The target, a bacterial four-helix bundle protein: MIKSVFDLEVFNLAYSFAMEIFQATRNFPKEERYSLTDQIVRASRSVAANIAEGRGKRIYENEFKKHLIYGMGSLEESKVWLLFAKDCGYLEIQTYQTLSAKSDLLGSKIYKLYENWKTF

The starting binder, a nanobody: QVQLAETGGGLVQPGGARTLSCAASESILAFNKMGWYRQAPGKPRELVAEISLSGSTKYGDSLKGRFTISRDNAANTVNLQMNNLAPEDTALYYCNAEFYTPPGPVSYWGQGTQVTVSS

A model of the two together, with the target as the first chain:
């Protein structure tokens, strides 16, 4: 009966978002490698990592919800870096709009999990 | 369970145009890419077009630039505009969606919609 984090829809969505961010940043300028690129890749991966950590602590409601809040925070950080990437000209406007919309979808699913969590 | 539903198939005269639409039971923003494949009688299934979440497109070699894939996030559909249709375009057209997971990509397929080009 052990269920992997890979069975959790919101984790897989966060993973997918981080992979889209990784691919979108491959052609960013080299001068951003340790700056904007590093920050957005770190922040987007952190969403998935926080969901996984919260799941690992899910018997304790406060710990689970705390990590979902951290995940939502990392997601909002990712959205800020997306905005800079757009305004610096590293992302086409349509790509920015689509990734931003995916981040909103992810955020709503994290919030629904936060709101509807039940003690096991 | 993800379900994909194709519409827009049917009988078309040579030189005609047609738009196929694929609706998904969940947000298409969840998928890393979506696309169209086709299978003509006696031939293997082949890529027609795919579009990534970021908007990058790829087309099958045999299409001569006559087909255009697009994503409509508001309508939650992926569409295939087919122009200047010829008898060789007669096939069963399938919608495909792909979702990355760490164990590997997961693929979903529609039931297909028949496009028949006849004189």
């Amino acid at each position: 009966m052990i269920k992997s984090v890979f069975d959790l829809e919101v984790f897989n969505l966060a993973y997918s978002f981080a992979m889209e961010i990784f691919q979108a940043t491959r052609n960013f300028p080299k001068e951003e490698r340790y700056s904007l690129t590093d920050q957005i890749v770190r922040a987007s991966r952190s969403v998935a990592a926080n969901i996984a950590e919260g799941r690992g602590k899910r018997i304790y409601e406060n710990e689970f919800k705390k990590h979902l809040i951290y995940g939502m925070g990392s997601l909002e950080e990712s959205k800020v870096w997306l905005l800079f990437a757009k305004d610096c000209g590293y992302l086409e406007i349509q790509t920015y709009q689509t990734l931003s919309a995916k981040s909103d979808l992810l955020g709503s699913k994290i919030y629904k999990l936060y709101e509807n969590w039940k003690t096991f | 369970q993800v379900q994909l539903a194709e519409t827009g198939g049917g009988l078309v005269q040579p030189g005609g145009a047609r738009t196929l639409s694929c609706a998904a039971s969940e947000s298409i923003l969840a998928f890393n890419k979506m696309g169209w494949y086709r299978q003509a009688p006696g031939k293997p299934r082949e890529l027609v077009a795919e579009i990534s979440l970021s908007g990058s497109t790829k087309y099958g070699d045999s299409l001569k630039g006559r087909f255009t894939i697009s994503r409509d996030n508001a309508a939650n559909t992926v569409n295939l505009q087919m122009n200047n249709l010829a008898p060789e375009d007669t096939a069963l057209y399938y919608c495909n969606a792909e979702f990355y997971t760490p164990p590997g990509p997961v693929s979903y397929w529609g039931q297909g919609t028949q496009v028949t080009v006849s004189s």

The site is a helical surface where target F6, Y15, A101 and L105 offer nonpolar contact beside polar N12, S16 and T98 and charged E9, E20 and K102. The nanobody's CDR1 loop reaches from target S16 to L105, CDR2 lies against target E20, T95 and T98, and CDR3 covers target F6, N12 and Y15. Residues are numbered sequentially along each chain, not by an antibody scheme. All structures and outcomes here are computed predictions, plausible but untested by experiment.

## Mutant 1

F31→L + N32→Y + T101→G alters CDR1 and CDR3. Binder F31 grazes target K102, N32 hydrogen-bonds to target S16 and E20, and T101 rests against target N12. The mutant ranks worse than the starting design, which remains the incumbent, the best design so far. It cannot be placed reliably on the target. Tyrosine may be too large to reproduce asparagine's bonds, though its effect is not isolated.

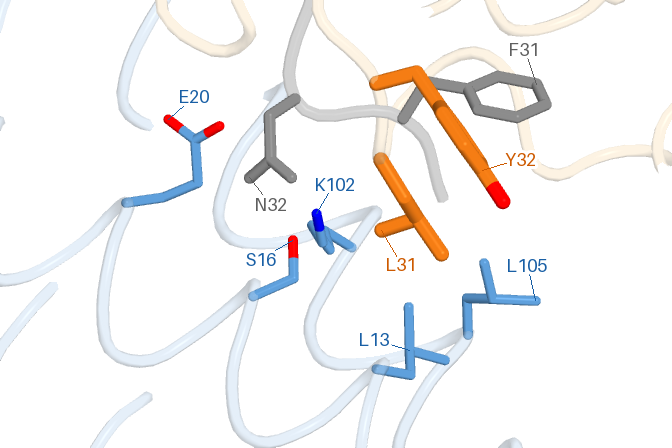
N32→Y and F31→L overlaid on the earlier pose near target S16, E20 and K102, with old side chains gray, new ones orange and target residues blue. Dashes in these pictures mark polar contacts in a single prediction; the text follows the consensus of the predictions, so the two can differ.

## Mutant 2

L29→T replaces a CDR1 leucine that lies against target A101 and bonds through its backbone to target K102. The modelled interaction gets weaker, and the binding geometry becomes uncertain. Threonine, shorter and more polar, probably cannot supply leucine's nonpolar contact.

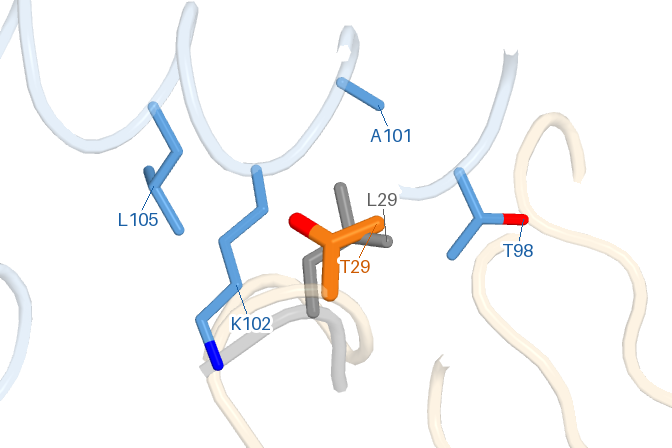
L29→T beside target A101, K102 and L105.

## Mutant 3

L29→N + S54→Y + Y100→I involves all three loops. Binder L29 meets target A101, the S54 backbone bonds to target T95, and Y100 brushes target N12, Y15, S16 and M19. The combination is predicted to destabilize the complex. No dependable arrangement emerges, but a polar residue at binder position 29 is again a suspect.

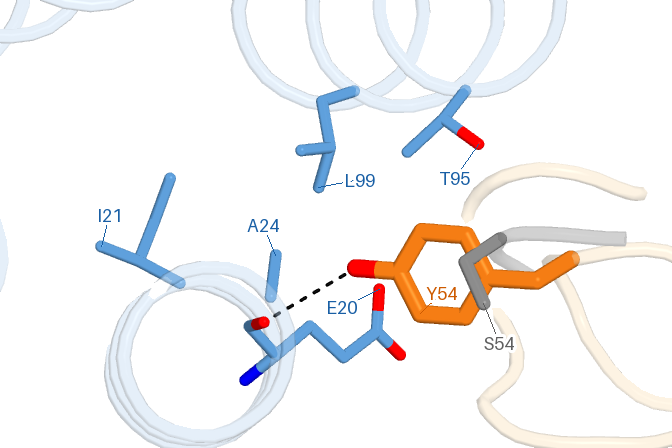
S54→Y near target E20, A24, T95 and L99.

## Mutant 4

L29→D + F31→R puts charges into CDR1, where leucine contacts target A101 and phenylalanine skims target K102. This mutant ranks worse, and its contacts cannot be assigned. Charged groups are costly to withdraw from water, which may make them poor replacements here.

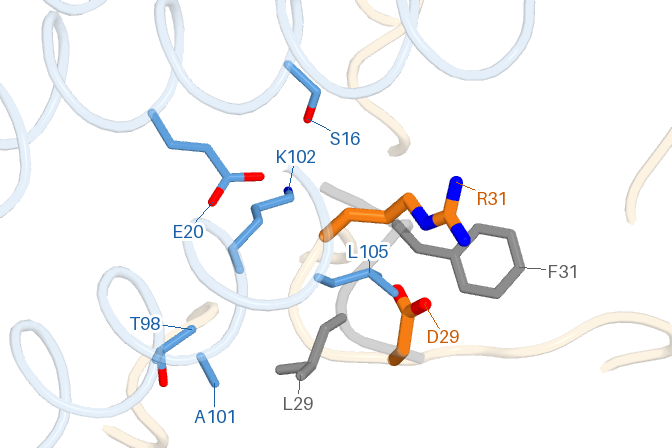
L29→D and F31→R near target E20, A101 and K102.

## Mutant 5

N32→F + P102→N replaces the CDR1 amide bonded to target S16 and E20, and the CDR3 proline against target F6 and Y15. The pair is predicted to be damaging. Placement is unreliable, but a phenyl ring cannot make asparagine's hydrogen bonds, a plausible part of the cost.

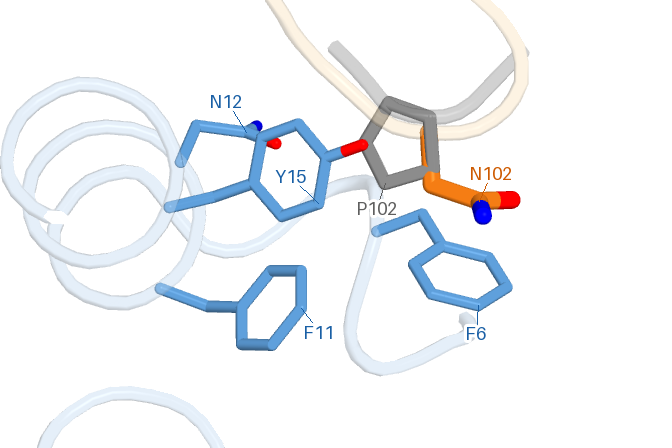
P102→N among target F6, F11, N12 and Y15.

## Mutant 6

F99→M changes a CDR3 residue that leans on target N12. The modelled interaction gets stronger, and this mutant becomes the incumbent. Methionine reaches both target N12 and L13, probably because its flexible chain follows the helix surface better than a rigid ring. Binder Y100 also gains contact with target Y15, while framework R71 loses its hydrogen bond to target T98.

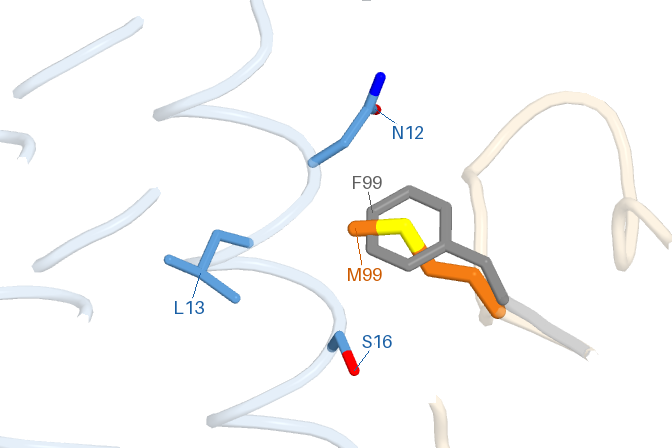
F99→M beside target N12, L13 and S16.

## Mutant 7

In L29→Y + F31→E + T101→L, the outgoing leucine touches target A101 and K102, the phenylalanine grazes target E20 and K102, and the threonine meets target N12. The result ranks far worse, with no trustworthy geometry. Tyrosine may crowd the leucine's space, and glutamate may be repelled by target E20.

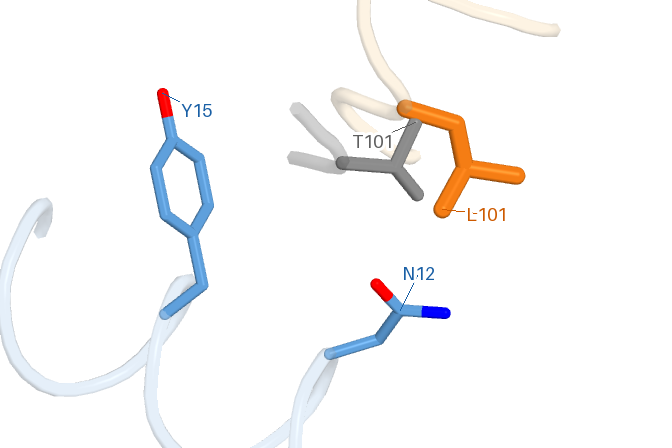
T101→L overlaid on the earlier pose beside target N12 and Y15.

## Mutant 8

A30→I + V106→R enlarges a CDR1 alanine that only brushes target L13, S16, K102 and L105, and a CDR3 valine with no consistent partner. The pair is predicted to stabilize the complex and is carried forward. Isoleucine settles against target L13, and arginine hydrogen-bonds to the backbone of target F6. Binder N32 gains a bond to the target S16 backbone, although S27 loses contact with target L105 and Y100 with target Y15. The added nonpolar contact, the new bonds or both could explain the gain.

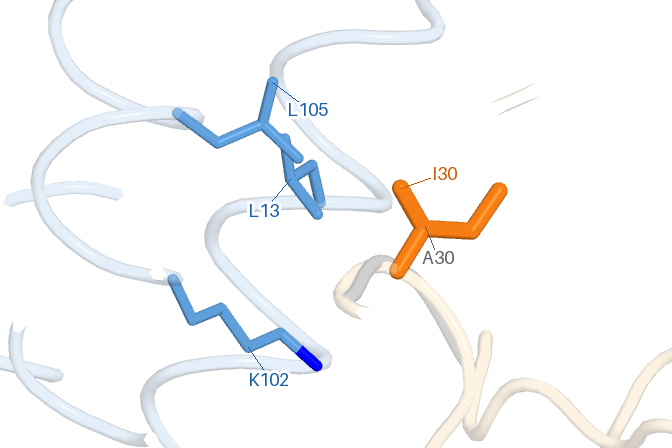
A30→I near target L13, K102 and L105.

## Mutant 9

I30→V + P103→W + R106→Y changes the isoleucine on target L13, a CDR3 proline skimming target F6, and the arginine bonded to that residue's backbone. The modelled interaction gets much weaker. Valine retains target L13 and tryptophan lies against target F6, but tyrosine finds no lasting partner. Although binder Y100 gains target Y15 and S16, N32 loses its bonds to target S16 and E20. The added packing apparently fails to repay the lost hydrogen bonds.

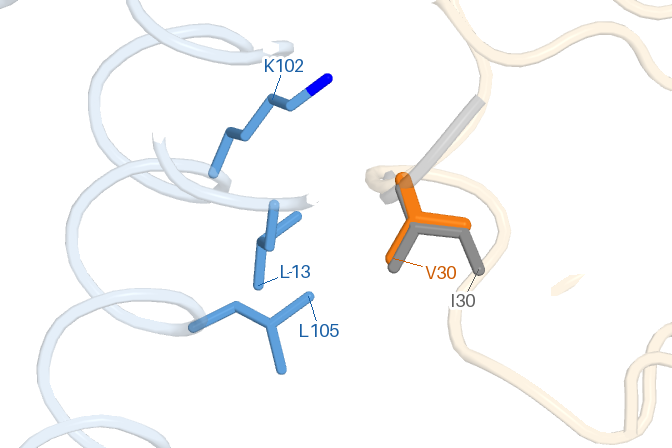
I30→V near target L13, K102 and L105.

## Mutant 10

I30→A + N32→M + L53→N alters the CDR1 residues facing target L13, S16 and E20, plus a CDR2 leucine against target E20, T98 and K102. It is predicted to be severely damaging, and the binder's position is unresolved. Methionine cannot replace the amide's hydrogen bonds, and alanine probably gives up contact with target L13.

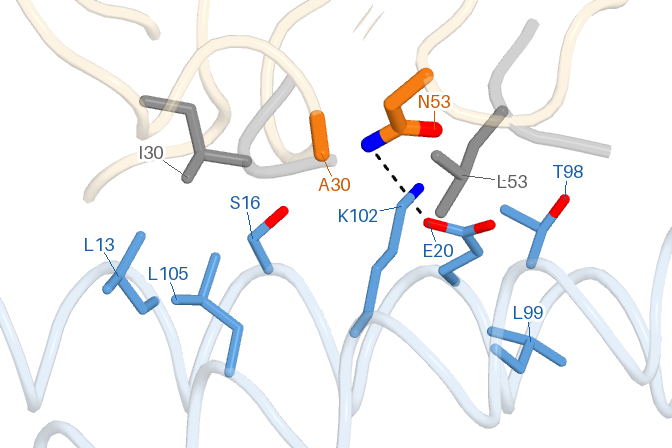
L53→N and I30→A near target L13, E20, T98 and K102.

## Mutant 11

N32→P + L53→N again replaces the asparagine bonded to target S16 and E20 and the leucine spanning target E20, T98 and K102. The mutant ranks far worse. Proline touches target E20 without hydrogen bonding, while the new asparagine bonds to target E20 and, through its backbone, T98. Binder S54 and Y100 gain contacts, but L29 loses its packing against target K102 and framework N73 its bond to target T98. Losing the bonds of binder N32 is a likely cost.

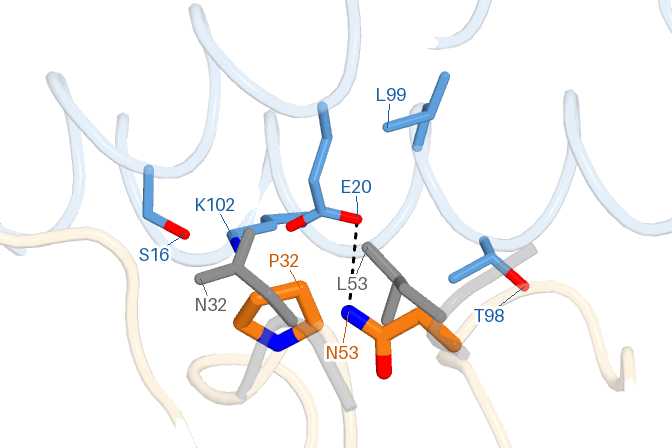
L53→N and N32→P near target S16, E20 and T98.

## Mutant 12

L53→E + P102→V exchanges the leucine beside target E20, T98 and K102 and the proline against target F6, F11 and Y15. Marked destabilization is predicted. Glutamate still contacts target T98 but brings its negative charge close to target E20, and valine keeps only target F6 and Y15. Among other shifts, binder N32 loses its bonds to target S16. Charge repulsion may be unsettling this region.

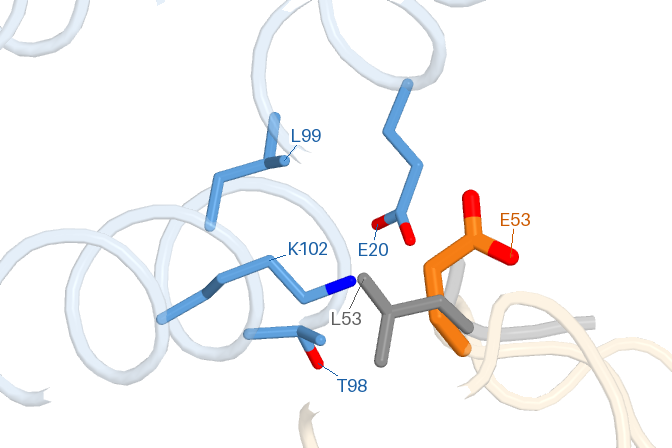
L53→E beside target E20, T98 and K102.

## Mutant 13

L29→E + T101→L + P102→W replaces the leucine on target A101 and K102, the threonine on target N12 and the proline among target F6, F11 and Y15. The modelled interaction weakens greatly. Without a credible arrangement, contacts cannot explain why, though charge in CDR1 and bulk in CDR3 are both candidates.

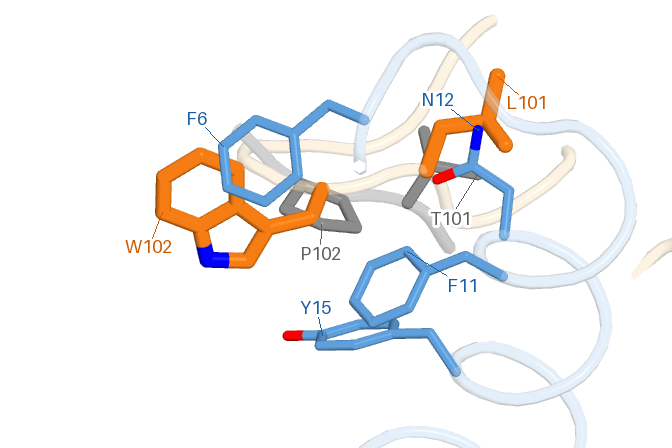
P102→W and T101→L overlaid on the earlier pose near target F6, F11, N12 and Y15.

## Mutant 14

L53→N + S54→V + P102→G changes the leucine on target E20, T98 and K102, a serine now just grazing target T95, and the proline on target F6, F11 and Y15. The set is predicted to be advantageous and becomes the incumbent.

Asparagine hydrogen-bonds to target E20 and stays against T98. Valine fits against target E20, A24 and L99, with its backbone bonded to target T95. Glycine, which has the backbone NH that proline lacks, bonds to target N12, while binder Y100 and P103 gain contact with target Y15 and F6, respectively. No substitution can be credited alone, but the presence of L53→N here suggests that its companions were the problem in mutants 10 and 11.

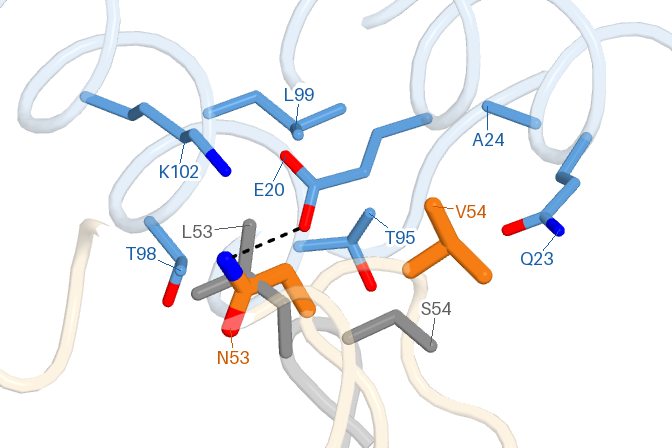
L53→N and S54→V near target E20, A24, T95, T98 and L99.

## Mutant 15

S56→D adds a charge at a CDR2 position with no persistent target contact. It is predicted to be tolerated, ranking about the same, and is not kept. Aspartate also finds no partner, presumably because it lies outside the interface.

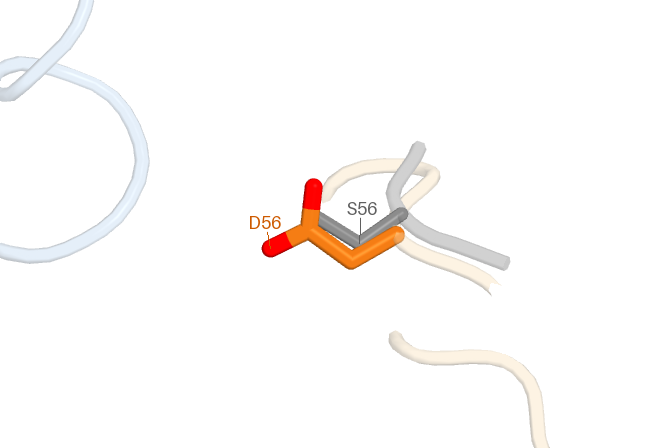
S56→D, with no target residue near enough to draw.

## Mutant 16

V54→R + Y100→V replaces the valine against target E20, A24 and L99, and a tyrosine that now touches target Y15 and M19 and hydrogen-bonds to target Q23. The mutant ranks far worse and has no well-defined placement. Arginine may be too long and polar for valine's niche, while valine lacks tyrosine's reach and hydroxyl.

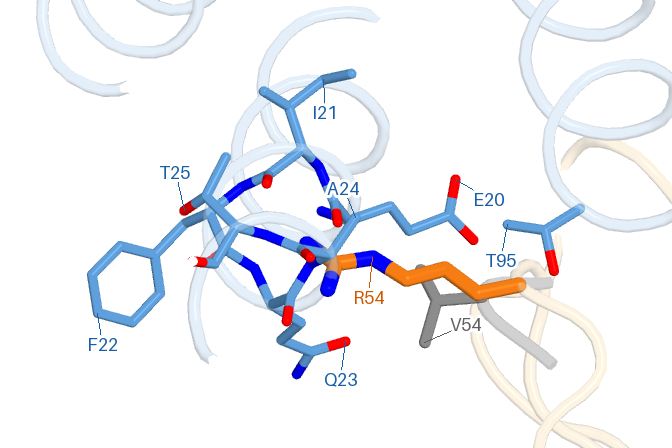
V54→R overlaid on the earlier pose near target E20, Q23, A24 and T95.

## Mutant 17

F31→Y + N53→G adds a hydroxyl to the ring skimming target E20 and K102, and removes the side chain that bonds to target E20 and touches T98. This is predicted to destabilize the complex substantially. Both new residues make only glancing contact. Binder N32 loses its bond to target E20, V54 its contact with target A24, and G102 its bond to target N12. Since the ring's contacts are unchanged, glycine seems the likelier cause, perhaps by loosening CDR2.

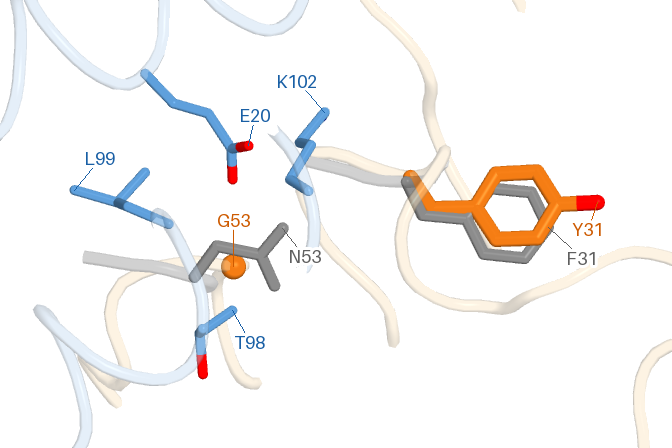
N53→G and F31→Y near target E20, T98 and K102.

## Mutant 18

I30→A + G102→P restores two starting residues, replacing the isoleucine on target L13 and the glycine bonded to target N12. The modelled interaction gets weaker. Alanine's backbone bonds to target S16 and K102, and proline regains target F6, F11 and Y15. These gains apparently do not offset losing the isoleucine contact, the glycine bond and the contact of binder Y100 with target Y15.

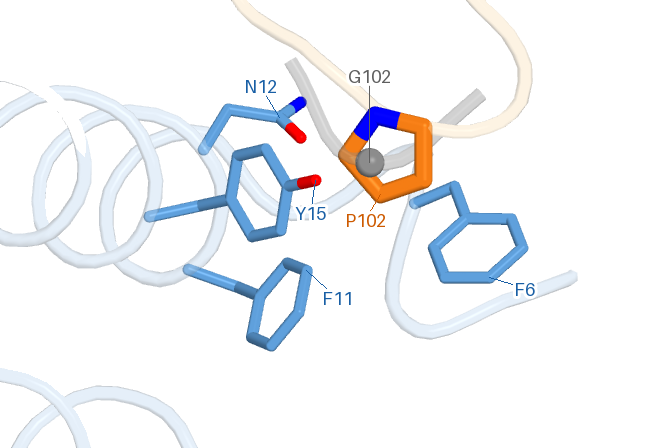
G102→P among target F6, F11, N12 and Y15.

## What the target wants

The best design is mutant 14, which ranks far better than the start and carries A30→I + L53→N + S54→V + F99→M + P102→G + V106→R.

Its sequence: QVQLAETGGGLVQPGGARTLSCAASESILIFNKMGWYRQAPGKPRELVAEISNVGSTKYGDSLKGRFTISRDNAANTVNLQMNNLAPEDTALYYCNAEMYTGPGPRSYWGQGTQVTVSS

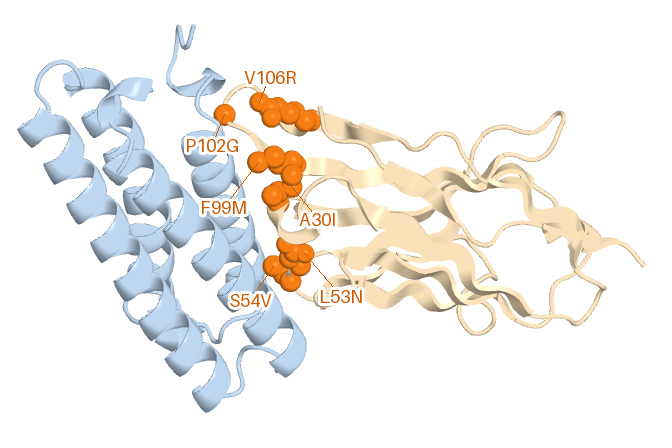
The final complex, with the target pale blue, the binder pale orange and side chains that differ from the start as orange spheres.

The predictions favor compact, neutral hydrogen-bonding side chains around target S16 and E20, supplied by binder N32 and N53. Around these they favor medium-sized nonpolar residues: L29 against target A101 and K102, I30 and M99 against target L13, and V54 against target A24 and L99.

In CDR3, the favored arrangement has Y100 spanning target Y15, M19 and Q23, T101 and the G102 backbone meeting target N12, and P103 covering target F6. Binder R106 forms a salt bridge with target E9 in the final model, and framework N73 bonds to target T98.

The predictions disfavor threonine at binder position 29. Less certainly, since the evidence comes from combined substitutions, they also disfavor other polar or charged residues there, replacing N32, an acid or glycine at 53, and arginine at 54 together with a small residue at 100.